Stepwise redesign of a nanobody against Clostridium PqqD

The target was coenzyme PQQ synthesis protein D (PqqD) from Clostridium, or possibly one domain of it: METSKKISLETVIIQKTGLDTTNMDGEIVMMDIDRGKYYCFNEVGSRIWELIERKFSVRELIKVLLNEFEVDEKTCEDSVLIFLNRIYNEELISVV

The starting nanobody, numbered sequentially along its chain, was: EVQLVESGGGLVQTGDSLRLSCAASGSINGLFIMAWFRQAPGKQRELVARVIGAAPTKYADFAKVRFTISRDTAKQTVYLQMSSLRPEDTAVYYCAVSPFMDRYWGQGTQVTVSS

Co-folded model of the target and the binder:
């Protein structure tokens, strides 16, 4: 198991399969029954989740978010990378 | 970690206006959702309005006409302009900020509307 791997701008990512999700008050709620864990994404996190239903490079993902949200590029990159590394460590996404 | 401080609450009369402010400390950016919630005695906390970046994204039905959320992204502050206040608007109003999968709350500010 690689415990030090980090998501970077060039990384290609995708949702892991087998996660149950539902929409609850406009936010995605996700349950990993096998690990006994429960996740709730805000609207922006939910949009990222929807986009990575298919293979997506982080760089391409950021381009979409910059077009959809009022945020500067540096802030978007920093925030998204932190979020993606967190959900990668939670085993919610895979590196392709 | 983010700390939120609400201000601007108080006792007002039916028909009055109030402007609530919420100042955030810590790192906040435009991808974080900021919101106002309220909780009346004996009721569940309910969304009033929320904003992503500078764009309001949702208002509760009771707020759509009478309340306006706005955000100064440079100053890490969110506002709720309330007008035509009614006794049923009496509640503790909470500011919230939501990074992608977390939520932080302020301590709340009391708004009381008398007839």
């Amino acid at each position: 198991m690689e415990t030090s791997k980090k998501i970077s701008l060039e990384t290609v990512i995708i949702q892991k399969t087998g996660l149950d999700t539902t929409n609850m008050d406009g936010e995605i709620v996700m349950m990993d029954i096998d690990r006994g864990k429960y996740y709730c994404f805000n609207e922006v996190g939910s949009r990222i989740w929807e986009l990575i239903e298919r293979k997506f490079s982080v760089r391409e993902l950021i381009k979409v978010l910059l077009n959809e949200f009022e945020v500067d590029e540096k802030t978007c990159e920093d925030s998204v990378l932190i979020f993606l590394n967190r959900i990668y460590n939670e085993e919610l996404i895979s590196v392709v | 970690e983010v700390q939120l401080v609400e201000s601007g609450g108080g006792l007002v009369q039916t028909g009055d206006s109030l402007r609530l402010s919420c100042a955030a400390s810590g790192s906040i950016n435009g991808l974080f959702i900021m919101a106002w919630f309220r909780q009346a005695p004996g009721k569940q906390r309910e969304l009033v309005a929320r904003v992503i970046g500078a764009a309001p994204t949702k208002y509760a039905d009771f707020a759509k006409v009478r309340f306006t959320i706005s955000r100064d992204t440079a100053k890490q502050t969110v506002y709720l302009q309330m007008s035509s206040l009614r006794p049923e608007d009496t509640a503790v109003y909470y500011c919230a900020v939501s990074p992608f999968m977390d939520r932080y709350w302020g301590q709340g500010t009391q708004v009381t509307v008398s007839s």

Every structure and every effect on binding was predicted by computer rather than measured.

(1) The change R50F, in the nanobody's CDR2, was predicted to impair binding. R50 had formed a salt bridge with E43 on a target helix, and with phenylalanine the complex could not be modelled reliably. An uncharged ring was probably a poor partner for the carboxylate. The starting sequence remained the working design.

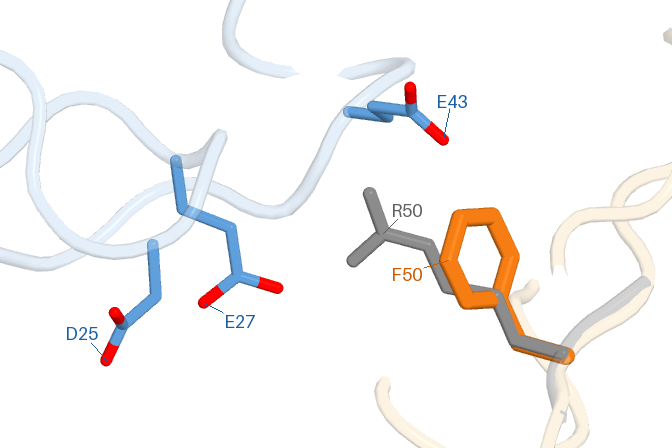
R50F laid onto the earlier pose near target D25, E27 and E43, with the old side chain gray, the new one orange and target residues blue. Each close-up shows one of several predicted models, with close polar atoms joined by dashes; the text counts only contacts that most of the models share.

(2) N29F in CDR1, G53A in CDR2 and P99Q in CDR3 together gave a design superior by the score. N29 had rested on target T75 and hydrogen-bonded to S79, whereas F29 lay against S79 and I82 of the same helix. Position 53 grazed target E70 both before and after, and Q99 only brushed N42, to which proline had made a backbone hydrogen bond. Elsewhere, binder I33 gained contact with V44, A54 with E70, and S98 added a hydrogen bond to N42. No single change could be credited, and all three entered the working design.

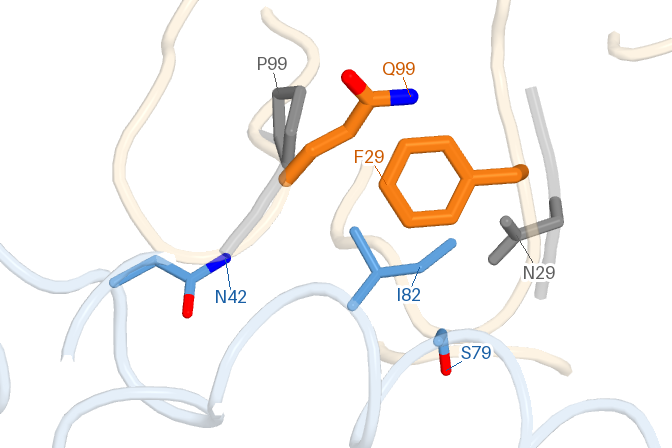
N29F and P99Q near target N42, S79 and I82, with the old binder laid onto the new pose.

(3) With K58G in CDR2, binding was predicted to be greatly impaired. The lysine had paired with D25 in a target loop, and the variant had no dependable binding geometry. Losing this salt bridge was a likely cause, although glycine may also have loosened the backbone.

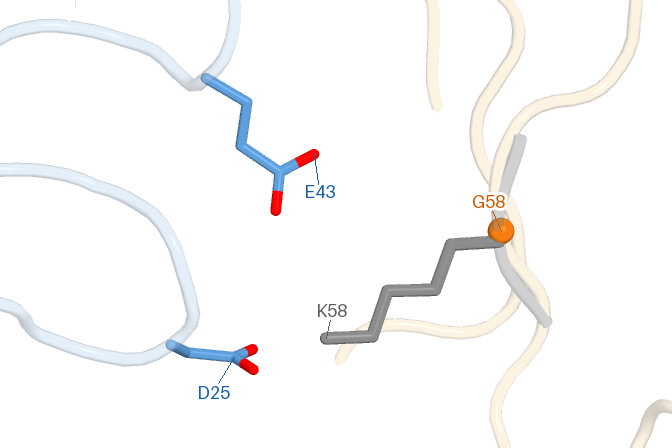
K58G laid onto the earlier pose, with target D25 and E43.

(4) G30K, in CDR1, was far inferior by the score. The glycine had sat just within reach of target T75 and S79, and the lysine variant could not be placed with confidence. A long side chain may not have fitted so near the helix.

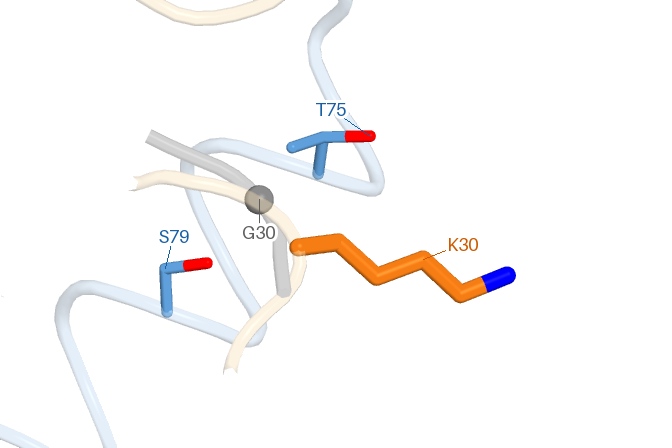
G30K beside target T75 and S79.

(5) G30R was likewise predicted to impair binding severely. The glycine's light contact with target T75 and S79 again gave way to an uncertain complex, consistent with a need for little bulk or for glycine's backbone freedom.

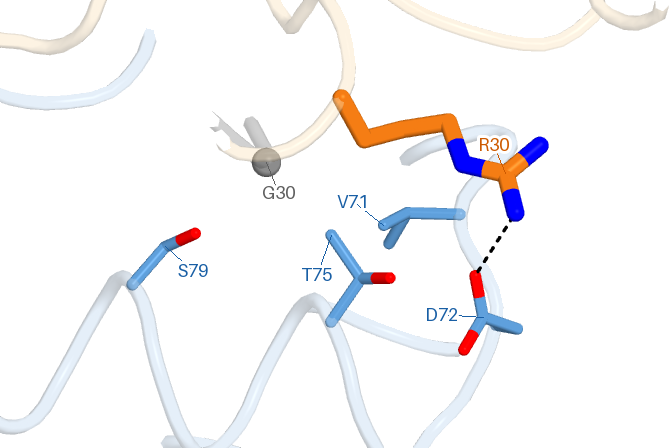
G30R with target V71, D72, T75 and S79.

(6) P56N, in CDR2, was predicted to improve binding greatly. Proline had made no consistent contact, and asparagine only skimmed target E68 and F69. However, binder A54 gained a backbone-to-backbone hydrogen bond with E70, and F100 a further backbone hydrogen bond to N42. Removing the rigid proline may have let CDR2 settle against the target loop. The change was carried forward.

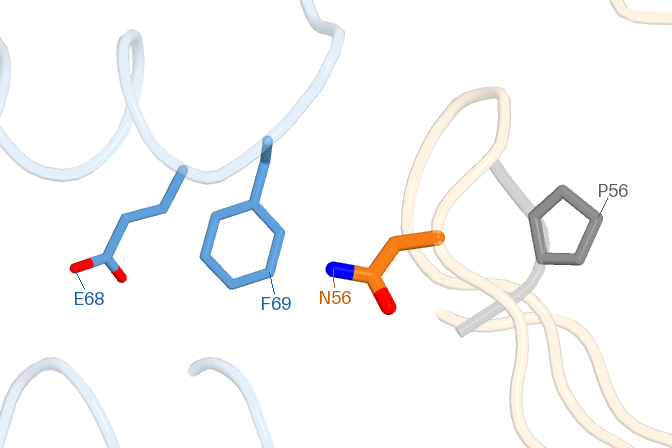
P56N near target E68 and F69.

(7) The design with R103N in CDR3 was much inferior by the score. Arginine had formed a salt bridge with E27 on a target strand, while asparagine held no lasting contact, probably being too short. Binder A54 also lost its packing against E70, and F100 its extra bond to N42.

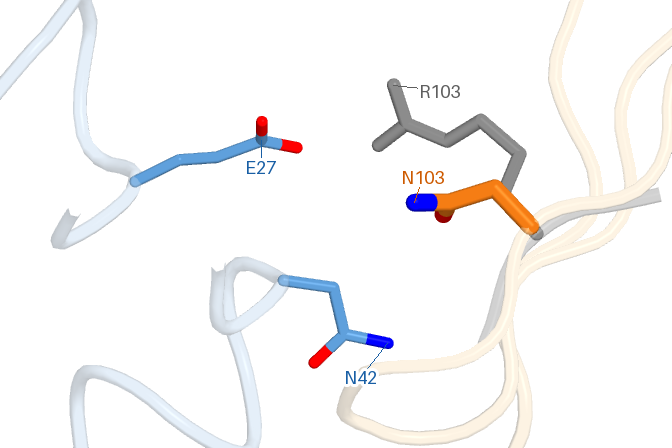
R103N with target E27 and N42.

(8) For G30L, a large impairment of binding was predicted. Leucine rested on target T75, which glycine had only grazed, and binder M101 gained contact with I87. Yet F29 left S79, and the recently acquired hydrogen bonds of A54 and F100 disappeared. Since an uncharged side chain fared as poorly as the charged ones, size or backbone shape seemed the likelier problem.

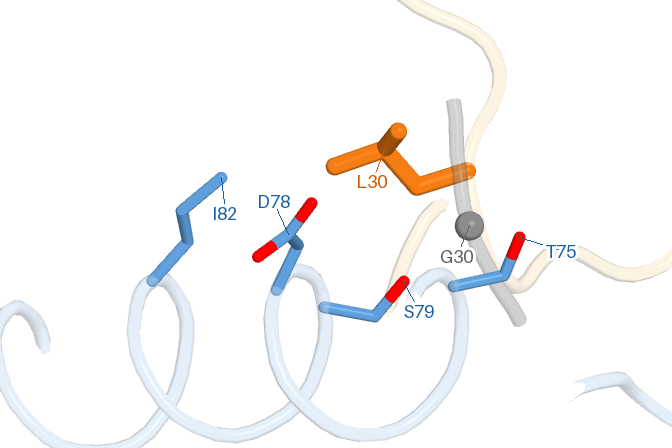
G30L with target T75, D78, S79 and I82.

(9) S98G, in CDR3, was far inferior by the score. Serine had made two hydrogen bonds to target N42, one through its backbone, whereas glycine scarcely reached that residue. The small hydroxyl side chain probably both engaged N42 and steadied the loop.

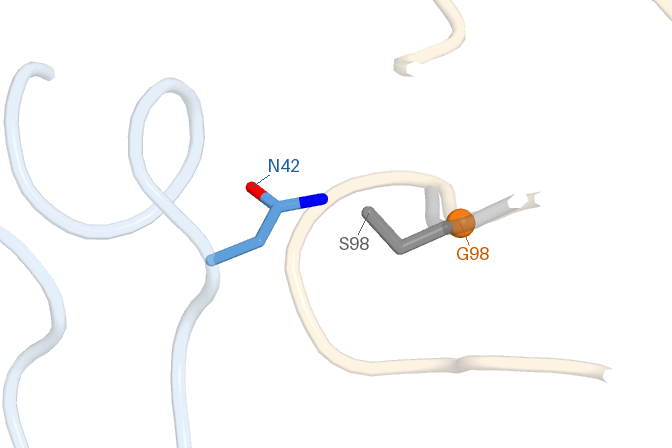
S98G beside target N42.

(10) R103G was predicted to impair binding sharply. The salt bridge to target E27 vanished and nothing replaced it. As with asparagine, the position apparently suffered when it could not reach the target.

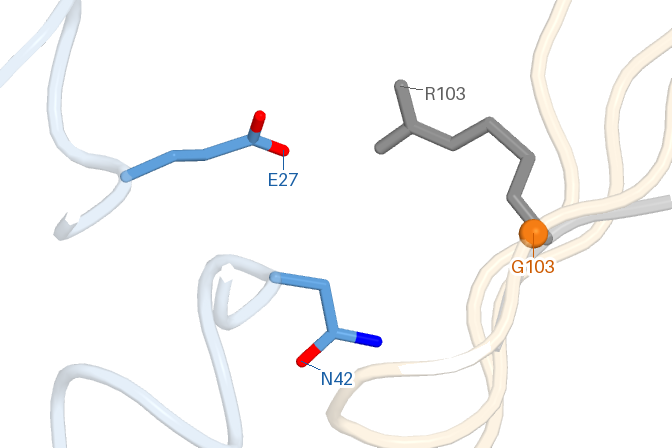
R103G with target E27 and N42.

(11) By the score, R50H was far inferior. Histidine kept a hydrogen bond to target E43 in place of the salt bridge; binder M101 gained I87, and F100 lost its extra bond to N42. Taken with R50F, this suggested that E43 needed arginine's length and full positive charge.

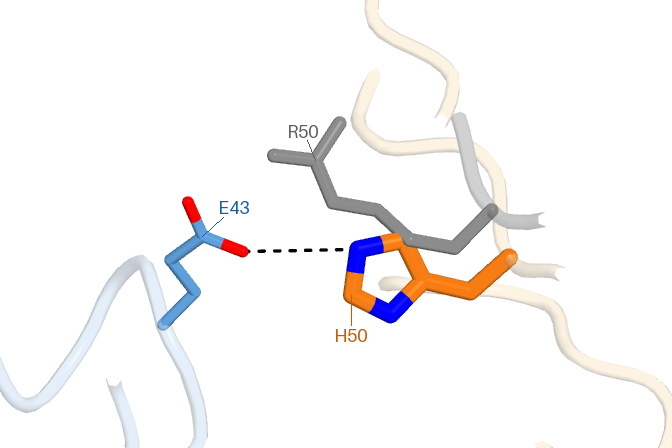
R50H beside target E43.

(12) Binding was predicted to be heavily impaired by L31Y in CDR1. Leucine had nestled among target V44, F69 and V71, with a backbone hydrogen bond to S79. The tyrosine variant yielded no trustworthy complex, perhaps because its larger, hydroxyl-bearing ring did not fit this hydrophobic site.

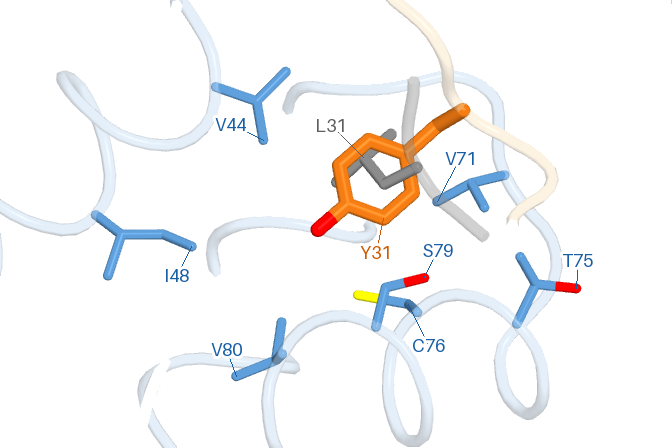
L31Y among target V44, I48, V71, T75, C76, S79 and V80.

(13) F29W left the score essentially unchanged. Tryptophan kept phenylalanine's contacts with target D78 and S79 and added I82, while binder M101 gained I87. The additional contact brought no evident benefit, and the working design retained F29.

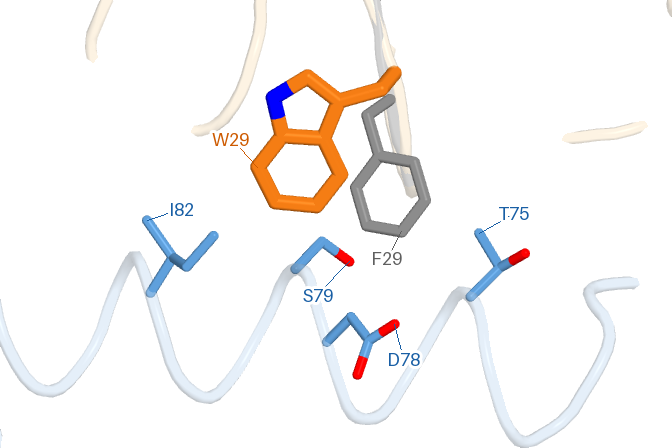
F29W with target T75, D78, S79 and I82.

(14) M101W, in CDR3, was predicted to impair binding greatly. Methionine had lain against target Y39, F41, F83 and R86; tryptophan kept these and added I87 and E90. However, the adjacent binder F100 lost I48 and its extra bond to N42, and F29 lost S79. The rigid ring may have displaced its neighbour where flexible methionine had not.

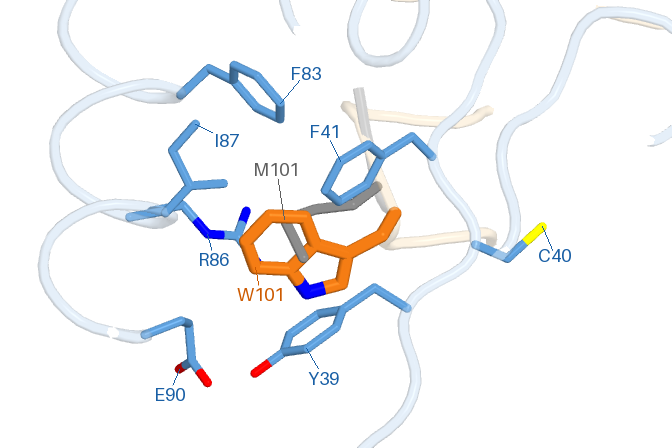
M101W among target Y39, C40, F41, F83, R86, I87 and E90.

(15) Combining S98G, M101S and R103K in CDR3 produced a design far inferior by the score, with no reliably placed complex. The original residues had supplied hydrogen bonds to target N42, packing around F41 and F83, and the salt bridge to E27, respectively. S98G had been damaging alone, so the effects of the other two could not be determined.

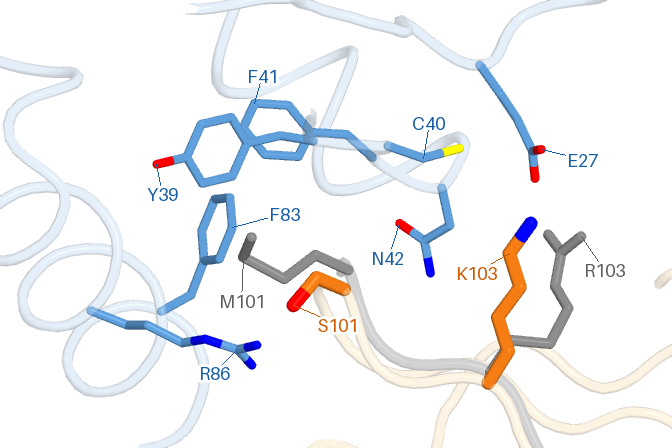
M101S and R103K laid onto the earlier pose, with target E27, Y39, C40, F41, N42, F83 and R86.

(16) R103Y was predicted to leave binding about the same. Tyrosine replaced the salt bridge with a hydrogen bond to target E27 and leaned on N42, although binder I33 lost E43, and S98 and F100 each lost a backbone bond to N42. Reaching E27 with a hydrogen-bonding group thus appeared to matter more than charge. The working design kept arginine.

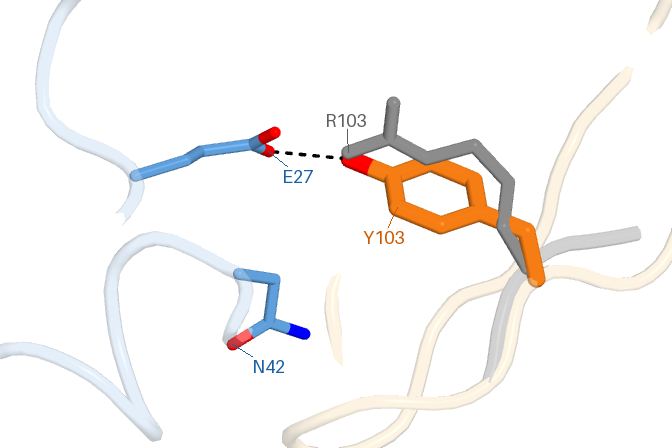
R103Y with target E27 and N42.

(17) F32S, in CDR1, was superior by the score. Neither residue contacted the target consistently, and binder L31 lost its backbone bond to S79 and F100 its extra bond to N42. The contacts therefore did not explain the gain. S32 joined the working design.

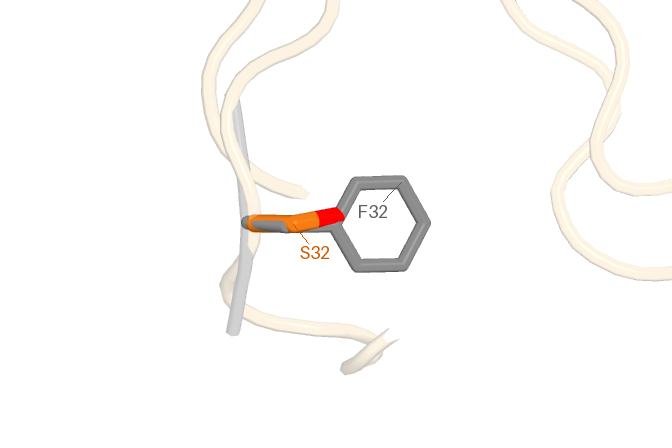
F32S, with no target residue close enough to be drawn.

(18) Repeated with S32 present, F29W again had no appreciable predicted effect on binding. Tryptophan touched target I82 as well as S79, where phenylalanine had touched only S79. It was not adopted.

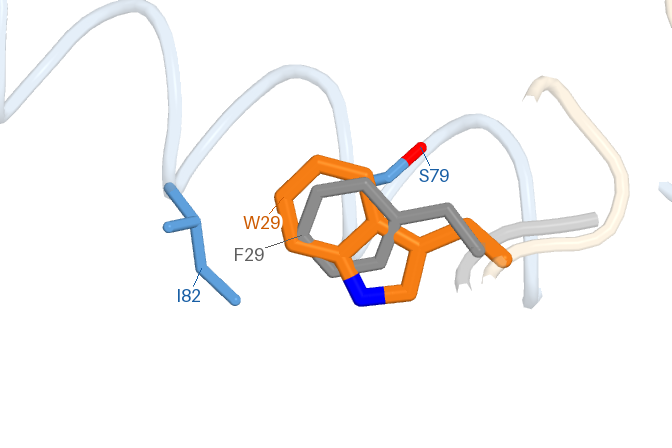
F29W beside target S79 and I82.

(19) The reversion F29N was about equal by the score, and F29 stayed. Asparagine rested on target S79 just as phenylalanine had. An aromatic ring thus seemed unnecessary here, casting doubt on the contribution of N29F to the gain in design 2.

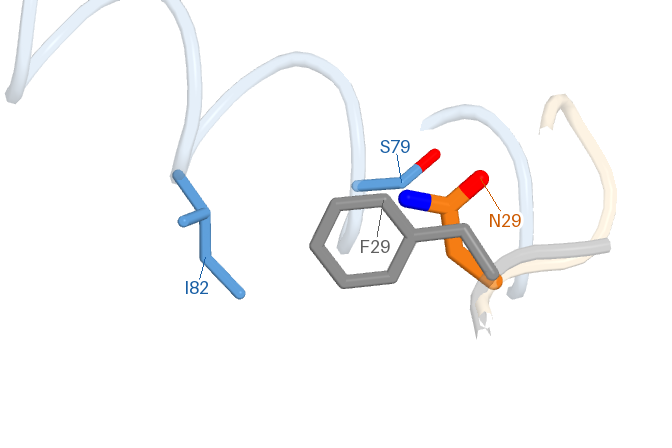
F29N beside target S79 and I82.

The best overall was design 17, carrying N29F, F32S, G53A, P56N and P99Q. It had a confidently modelled interface and was far superior to the starting nanobody by the score. Its sequence was: EVQLVESGGGLVQTGDSLRLSCAASGSIFGLSIMAWFRQAPGKQRELVARVIAAANTKYADFAKVRFTISRDTAKQTVYLQMSSLRPEDTAVYYCAVSQFMDRYWGQGTQVTVSS

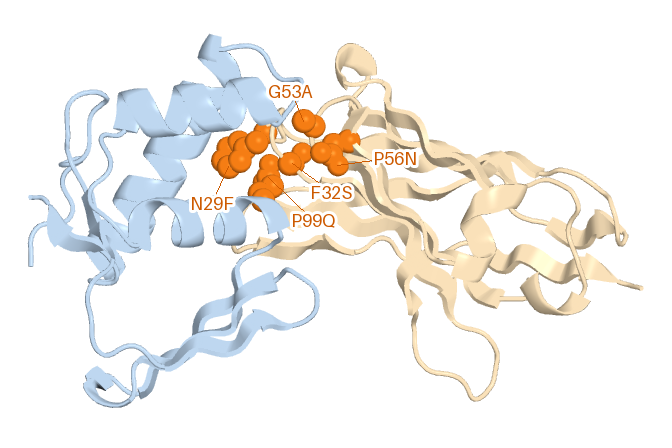
The final complex, with the target pale blue, the binder pale orange and side chains that differ from the start as orange spheres.

The predictions favored a binder with a closely fitted hydrophobic core. Binder L31 and I52 covered target V44 and F69, with I33 also on V44. F100, never varied, lay against V44, I48, S79, V80 and F83, and flexible M101 against Y39, F41, F83, R86 and I87. Target N42 was held by the backbone of F100 and by the small, polar S98.

Around this core, the predictions favored long, basic side chains facing the target's acids: R50 for E43, K58 for D25 and R103 for E27, although tyrosine served about as well at 103. Binder D102, also never varied, paired with target R86. Asparagine was preferred to proline at 56, where it accompanied a backbone bond between A54 and target E70, and serine to phenylalanine at 32, for reasons that remained unclear. Position 29 accepted asparagine, phenylalanine or tryptophan. The predictions disfavored replacing G30 with larger residues, putting bulky rings at 31 or 101, removing the S98 hydroxyl, losing the positive charge at 50 or 58, and shortening residue 103 until it no longer reached E27.